The starting design is a 125-residue nanobody against FliS, a flagellar secretion chaperone from a Deltaproteobacteria bacterium. Structures and outcomes alike come from a predictive model, and real binding may differ.

Target sequence: MQEGKEMQPNAYQAYQENQVKTADRPRLVVMLYEEAIRYLKEAVQAFKEGDHERKGERLVFGMEVISELLASLDTEAGGEIAKNLKGLYTYMLQRLVLADAEGDPEKVQEVISLLQELLEAWKEVSHRR

Starting nanobody: EVQLVESGGGVVQPGGSLRLSCAASGFTLIGSLMYWYRQAAGIERELIAYIVGRRFTEYVDSVKGRFTISRDNSENTMYLQMNSLRAEDTGLYYCARDEKSLFSFLVNEEQFLHWGQGTLVTVSS

Structure prediction before any mutation:
């Protein structure tokens, strides 16, 4: 039974069935950043047009994406990078709340610029373009 | 304790529809990467869709346009709406939670999924 693995092919197949395809996390992070940036740019445009309903909607959509990124961090396992990202996402959310309360699209643009800067770094990790 | 309970499976004719539910407890869907898989007899479990947040979804080509994944954070429940069902959609449907964070690739962590028990979908005349 040293070759006993031949006697239990179902157990071996069960291990293989548990090794399944999952989402490409680096690519998914890039796509979430792009989605957040898109929503926030639409919010800035709605600010310029005086479309308060659309502005509010797009701002909420962008904040929801940033909130998901923030909630996805594991600062105990992720070390210094995760701690820095937590601080940055927290700051971004606070700035967007102020931007909405003050009617200040420049604060939204500030968050867009931060996200764009981080996005370039994520693209290098995710894949070579 | 993390638990995932699928429901909503059943027998349906080709062209029919079903809505599956995945009720989660012991964690919140917010911040979680959630999957739907299916397994037909004699083949390995196939990823069919996943969701991040309320609106970010992706599907495999074989179900794209027919299946819609969604979630309700207030009910802590994920859904899979399946339309235009075909015989090849027959199988055991599982929801799964990724135990590692979206950013876990930064620390080279091994993938680890929590599975539900599955709900059976049978598409037959």
């Amino acid at each position: 039974m040293q070759e006993g693995k031949e006697m239990q092919p179902n157990a071996y197949q069960a291990y293989q069935e548990n090794q399944v395809k999952t989402a490409d996390r680096p690519r998914l992070v890039v796509m979430l950043y792009e989605e957040a940036i898109r929503y926030l740019k639409e919010a800035v445009q709605a600010f310029k047009e005086g479309d308060h309903e659309r502005k509010g909607e797009r701002l909420v959509f962008g904040m929801e994406v940033i909130s998901e990124l923030l909630a996805s961090l594991d600062t105990e396992a992720g070390g210094e990078i995760a701690k820095n990202l937590k601080g940055l996402y927290t700051y971004m959310l606070q700035r967007l709340v102020l931007a909405d309360a003050e009617g200040d699209p420049e604060k939204v643009q500030e968050v867009i610029s931060l996200l764009q800067e981080l996005l370039e770094a994520w693209k290098e990790v995710s894949h070579r373009r | 304790e993390v638990q995932l309970v699928e429901s909503g499976g059943g027998v349906v004719q080709p062209g029919g529809s079903l809505r599956l539910s995945c009720a989660a407890s012991g964690f919140t869907l917010i911040g979680s990467l959630m999957y739907w898989y299916r397994q037909a007899a004699g083949i390995e479990r196939e990823l069919i869709a996943y969701i991040v947040g309320r609106r970010f979804t992706e599907y495999v080509d074989s179900v794209k346009g027919r299946f819609t994944i969604s979630r309700d954070n207030s009910e802590n429940t994920m859904y899979l709406q399946m339309n235009s069902l075909r015989a090849e959609d027959t199988g055991l449907y599982y929801c799964a939670r990724d135990e590692k964070s979206l950013f876990s690739f930064l620390v080279n962590e091994e993938q680890f999924l929590h599975w539900g028990q599955g709900t059976l979908v049978t598409v037959s005349s």

Numbering is sequential along each chain, with no antibody scheme. In CDR3, Leu102, Phe103 and Phe105 cover a largely hydrophobic helical surface around FliS Val29 and Trp122. CDR2 rests on target Leu28, Met31 and Leu32, while binder Tyr35 and Tyr37 meet the target loop from Val20 to Ala23. Salt bridges reach FliS Arg25, Arg27, Glu64 and Glu68. Each candidate is built on the running best, initially this design.

## Candidate 1

The substitutions are p.Gly31Ala, p.Phe103Leu and p.Leu113Tyr. The Gly31 backbone hydrogen-bonds to FliS Glu68, Phe103 sits among target residues including Val29, Leu69, Tyr89 and Trp122, and Leu113 touches target Thr22.

Computed binding goes down sharply, and the nanobody can no longer be placed reliably. Leucine may underfill the space around position 103, but any of the substitutions could be responsible.

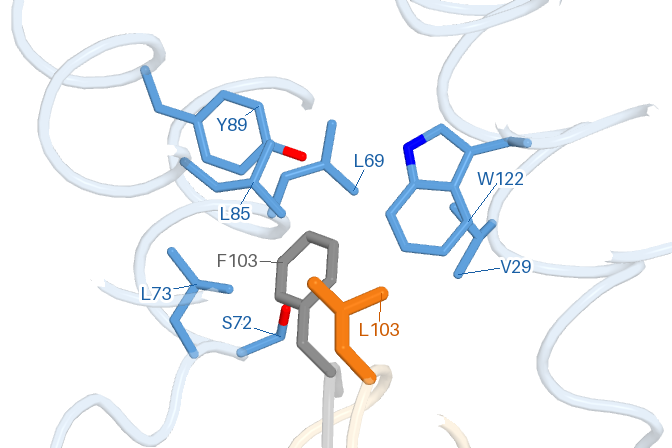
The p.Phe103Leu site, with the old side chain gray, the new one orange, and FliS residues including Val29, Leu69, Tyr89 and Trp122 blue. Only one of the repeated predictions is pictured each time, with dashes for its possible hydrogen bonds; the text counts only contacts that most of the models share.

## Candidate 2

CDR3 receives p.Asp98Asn, p.Lys100Asp and p.Leu102Glu. Asp98 forms a salt bridge with FliS Arg25, which Lys100 grazes, and Leu102 lies against target Arg25, Leu28, Val29 and Ser72.

The result is a large drop in computed binding, with no dependable pose. Removing a charge pair and pushing a carboxylate into a hydrophobic patch are both plausible costs.

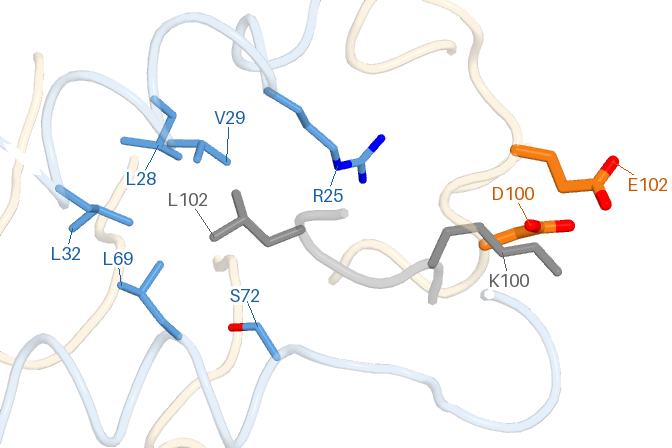
Substitutions p.Leu102Glu and p.Lys100Asp, laid onto the earlier pose, with FliS Arg25, Leu28, Val29 and Ser72.

## Candidate 3

This candidate pairs p.Ser32Thr in CDR1 with p.Phe112Leu in CDR3. Neither old residue touches the target consistently.

Computed binding goes up, and both substitutions enter the running best. Thr32 only brushes FliS Glu68, and Leu112 has no stable partner. Binder Phe103 trades target Ser72 for Leu85, while Ser101 loses a backbone hydrogen bond to target Arg25. The contacts offer no clear explanation, though CDR3 may settle differently.

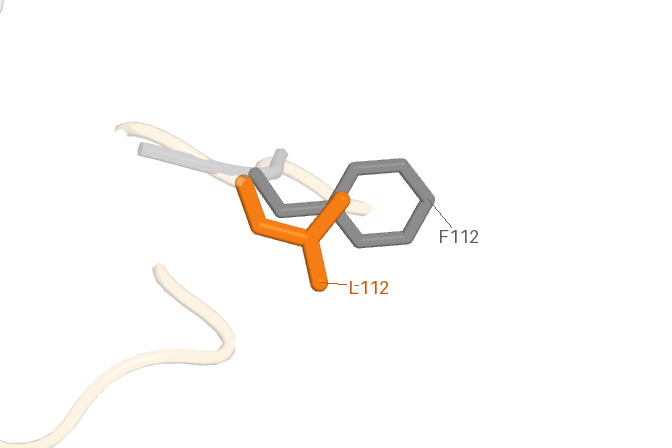
The p.Phe112Leu site, with no target residue near enough to draw.

## Candidate 4

Next come p.Glu58Asp and p.Ser101Asp. Glu58 in CDR2 pairs with FliS Arg27, and Ser101 in CDR3 hydrogen-bonds to the backbone of target Ser72.

Here computed binding goes down. Asp58 loses the salt bridge, probably for lack of reach. Asp101 makes hydrogen bonds with target Arg25 and Asp74, but its charge sits near that of Asp74, and repulsion may offset the gain.

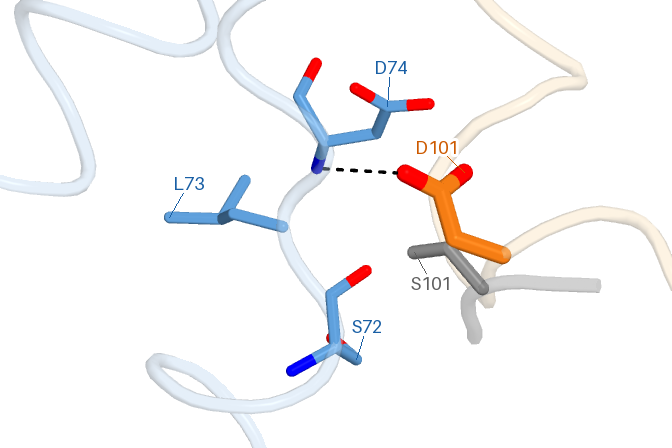
The p.Ser101Asp site beside FliS Ser72, Leu73 and Asp74.

## Candidate 5

Two residues grow through p.Gly31Thr and p.Phe105Trp. Gly31 in CDR1 bonds through its backbone to FliS Glu68, and Phe105 covers target Arg25, Pro26, Val29, Trp122 and Val125.

Computed binding falls. FliS Glu68 loses both that hydrogen bond and its salt bridge with framework Arg71, and binder Trp105 misses target Val29. Threonine may disturb a close backbone approach, and the larger ring may fit less snugly.

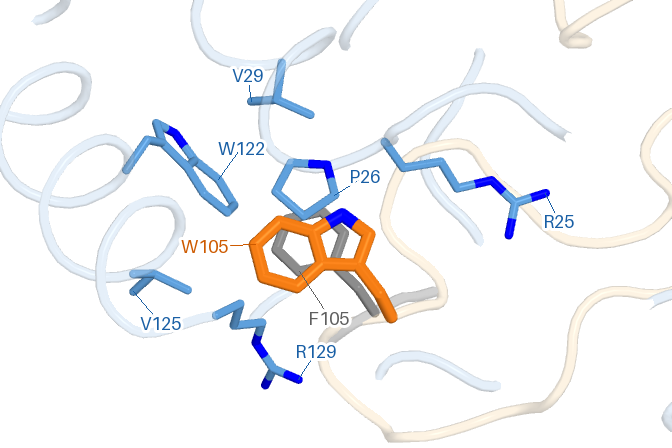
The p.Phe105Trp site among FliS Pro26, Val29, Trp122 and Val125.

## Candidate 6

The pair p.Glu58Tyr and p.Ser104Trp alters two partners of target arginines. Glu58 bridges to FliS Arg27, and Ser104 in CDR3 hydrogen-bonds to FliS Arg25.

Computed binding goes down steeply. Tyr58 finds no lasting contact, Trp104 leans on Arg25 without the hydrogen bond, and binder Leu102 leaves target Arg25 and Val29. Bulky rings seem poor replacements for these polar interactions.

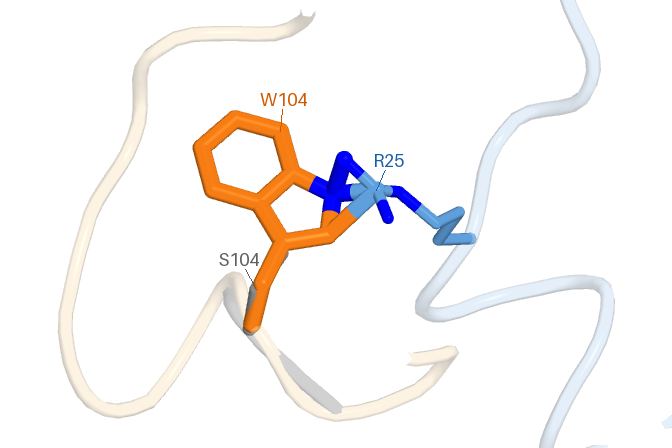
The p.Ser104Trp site next to FliS Arg25.

## Candidate 7

This one carries p.Tyr50Val and p.Leu113Pro. Tyr50 in CDR2 rests on FliS Ala23 and Leu28 and hydrogen-bonds to Arg27, while Leu113 in CDR3 meets target Thr22.

A large fall in computed binding follows. Val50 keeps only target Leu28, and Pro113 loses contact. Valine lacks tyrosine's reach and hydroxyl, and proline may distort the base of CDR3.

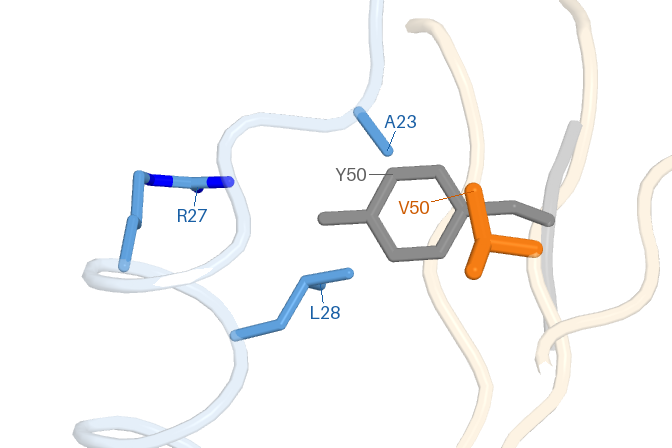
The p.Tyr50Val site with FliS Ala23, Arg27 and Leu28.

## Candidate 8

Now p.Tyr35Arg accompanies p.Tyr50Val. Tyr35 in CDR1 lies on FliS Thr22 and Ala23, hydrogen-bonding to the latter's backbone, and Tyr50 touches target Ala23, Arg27 and Leu28.

Again computed binding goes far down. Arg35 lands near FliS Arg25, and Val50 has no steady partner. Repulsion between the arginines probably compounds the loss of aromatic packing.

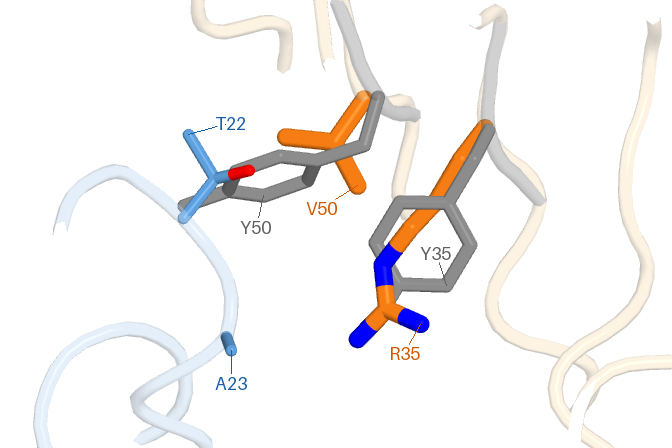
Substitutions p.Tyr35Arg and p.Tyr50Val near FliS Thr22 and Ala23, with the old binder laid onto the new pose.

## Candidate 9

The substitutions are p.Val52Ile in CDR2, with p.Leu102Ile and p.Gln111Glu in CDR3. On FliS, Val52 touches Leu32, Leu102 spans Arg25, Leu28, Val29 and Ser72, and Gln111 meets Thr22.

Computed binding goes up, making this the running best. Ile52 adds target Leu28, Ile102 keeps only target Val29 and Ser72, and Glu111 hydrogen-bonds to FliS Thr22 and forms a salt bridge with Arg25. The added packing or the charge pair may help, but neither is tested alone.

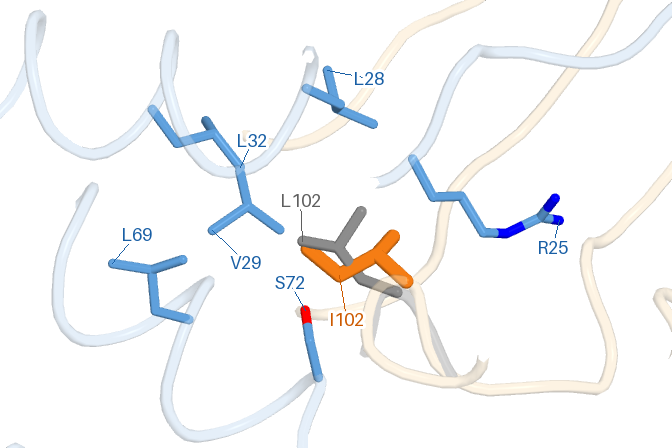
The p.Leu102Ile site with FliS Arg25, Leu28, Val29 and Ser72.

## Candidate 10

This candidate combines p.Phe56Val, p.Glu111Gln and p.Leu113Asp. Phe56 in CDR2 covers FliS Leu28, Met31 and Leu32, Glu111 engages target Thr22 and Arg25, and Leu113 skims target Val20 and Thr22.

Together they send computed binding down. Val56 retains target Met31 and Leu32, Gln111 only grazes Arg25, and Asp113 has no stable contact. Binder Glu110 takes over the Arg25 salt bridge, while binder Arg55 loses its bridge to FliS Glu64. A looser hold around target Thr22 is one possible cause.

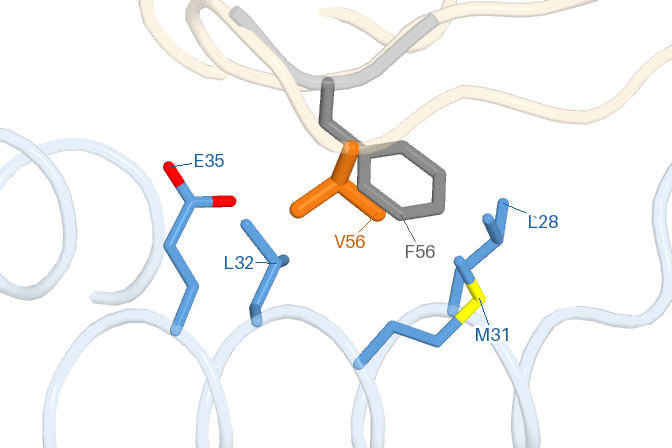
The p.Phe56Val site facing FliS Leu28, Met31, Leu32 and Glu35.

## Candidate 11

Here p.Ile30Val joins p.Ile102Trp. Ile30 in CDR1 lightly touches FliS Glu68 and Ala71, and Ile102 sits on target Val29 and Ser72.

Computed binding goes down. Val30 behaves much as before, while Trp102 adds target Arg25, Leu28 and Leu32 and a hydrogen bond to Ser72. These gains do not explain the result, although binder Phe105 loses FliS Val125, suggesting that the large ring displaces neighbouring residues.

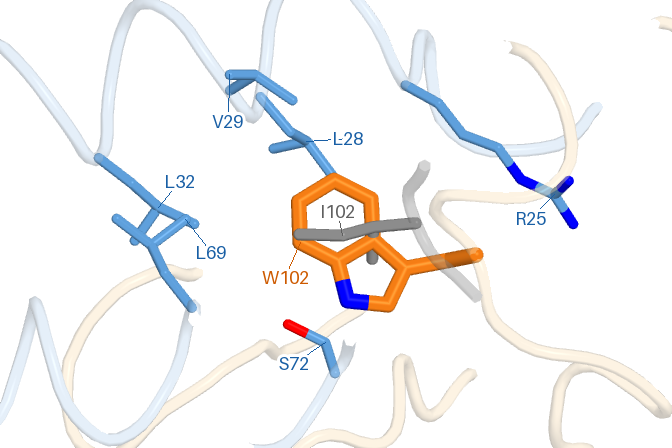
The p.Ile102Trp site among FliS Arg25, Leu28, Val29, Leu32 and Ser72.

## Candidate 12

The changes are p.Gly53Arg and p.Ile102Ser. The Gly53 backbone in CDR2 hydrogen-bonds to FliS Glu68, and Ile102 contacts target Val29 and Ser72.

Computed binding drops heavily, leaving no trustworthy pose. Arginine may not fit where glycine approaches the helix, and serine offers little hydrophobic surface.

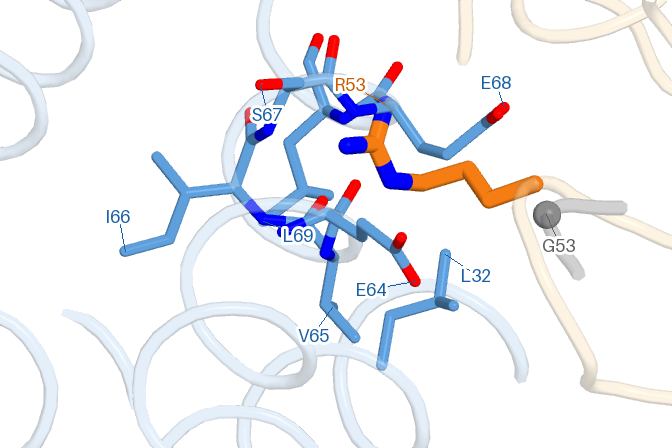
Substitution p.Gly53Arg, laid onto the earlier pose, near FliS Leu32, Glu64, Val65 and Glu68.

## Candidate 13

CDR3 takes p.Ile102Pro and p.Val107Ile. Ile102 rests against FliS Val29 and Ser72, and Val107 against target Gly78.

With this pair, computed binding goes down. Pro102 keeps only Ser72, and Ile107 shifts to target Ala77. Losing Val29 and constraining the loop backbone may both contribute.

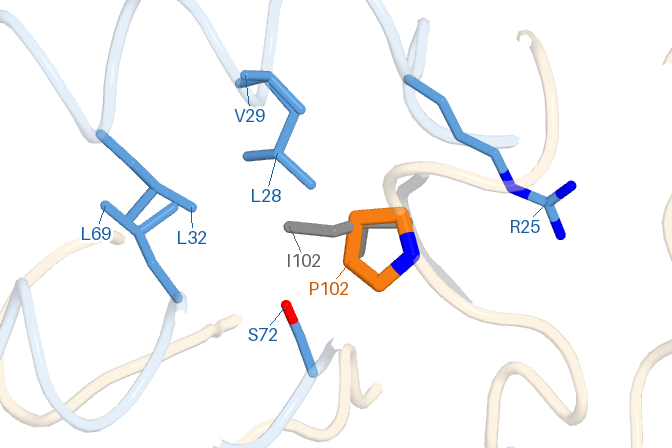
The p.Ile102Pro site with FliS Leu28, Val29 and Ser72.

## Candidate 14

The substitutions are p.Phe56Val and p.Glu111Gln. Phe56 lies across FliS Leu28, Met31 and Leu32, while Glu111 hydrogen-bonds to target Thr22 and pairs with Arg25.

Computed binding goes up sharply, and this becomes the running best. Val56 holds target Met31 and Leu32 as binder Tyr50 regains Leu28. Gln111 keeps the Thr22 hydrogen bond and lies against Thr22 and Arg25. Better packing may outweigh the salt bridges lost at binder positions 55 and 111, though the contacts hardly explain so large a gain. Candidate 10 differs only by p.Leu113Asp, which isolates that substitution as harmful in this background.

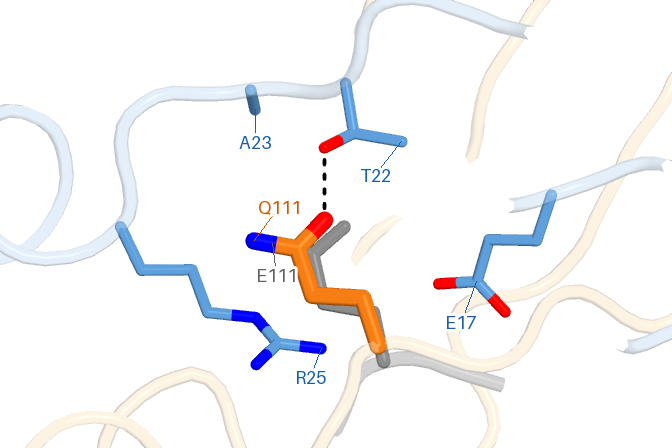
The p.Glu111Gln site with FliS Glu17, Thr22, Ala23 and Arg25.

## Candidate 15

This candidate brings p.Ile30Tyr, p.Gly53Tyr and p.Phe105Val. Ile30 brushes FliS Glu68 and Ala71, the Gly53 backbone bonds to Glu68, and Phe105 covers target Arg25, Pro26, Val29, Trp122 and Val125.

Computed binding goes down by a wide margin. Both tyrosines gain packing around FliS Glu68, but position 53 loses its hydrogen bond, and Val105 no longer reaches target Arg25 or Val29. The added surface apparently cannot make up for those losses.

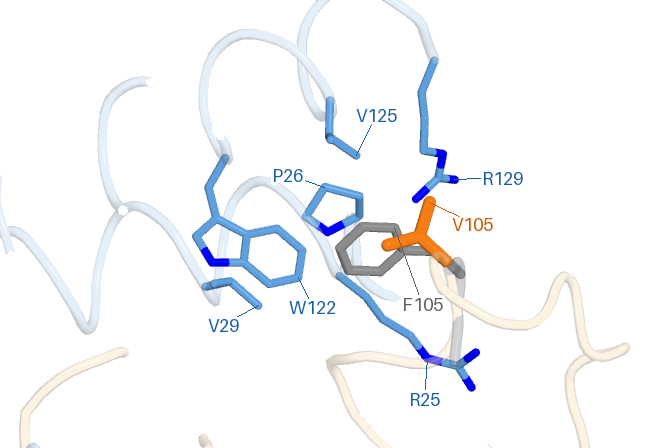
The p.Phe105Val site with FliS Arg25, Pro26, Val29 and Trp122.

## The resulting design

Candidate 14 is the overall best, with computed binding far above the start. It carries p.Ser32Thr, p.Val52Ile, p.Phe56Val, p.Leu102Ile and p.Phe112Leu, with position 111 back at glutamine. In its confidently predicted interface, binder residues 112 to 115 also lie along FliS Gln13, Ala14, Glu17 and Val20.

Final nanobody: EVQLVESGGGVVQPGGSLRLSCAASGFTLIGTLMYWYRQAAGIERELIAYIIGRRVTEYVDSVKGRFTISRDNSENTMYLQMNSLRAEDTGLYYCARDEKSIFSFLVNEEQLLHWGQGTLVTVSS

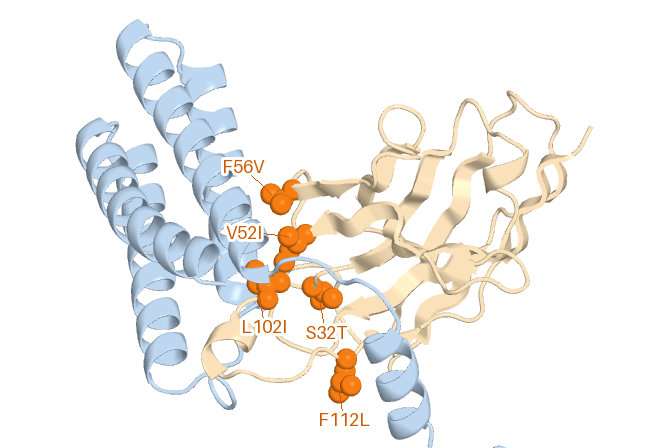
The whole final complex, with FliS pale blue, the nanobody pale orange, and side chains that differ from the start as orange spheres.

Because the substitutions come in groups, most preferences at single positions are inferences. The predictions favor a hydrophobic CDR3 over FliS Val29 and Trp122, with leucine or isoleucine at 102 and phenylalanine at 103 and 105. They favor binder tyrosines at 35 and 50 around target Ala23, and branched aliphatic side chains at 52 and 56 against target Leu32. Among polar contacts, they favor binder Gly31 and Gly53 presenting their backbones to FliS Glu68, binder Glu58 reaching FliS Arg27, and binder Asp98, Ser104 and Gln111 surrounding FliS Arg25.

The predictions argue against side chains at those glycines, against polar, oversized or proline residues at 102, and against aspartate at 113. They also disfavor placing positive charge beside FliS Arg25 or negative charge beside FliS Asp74.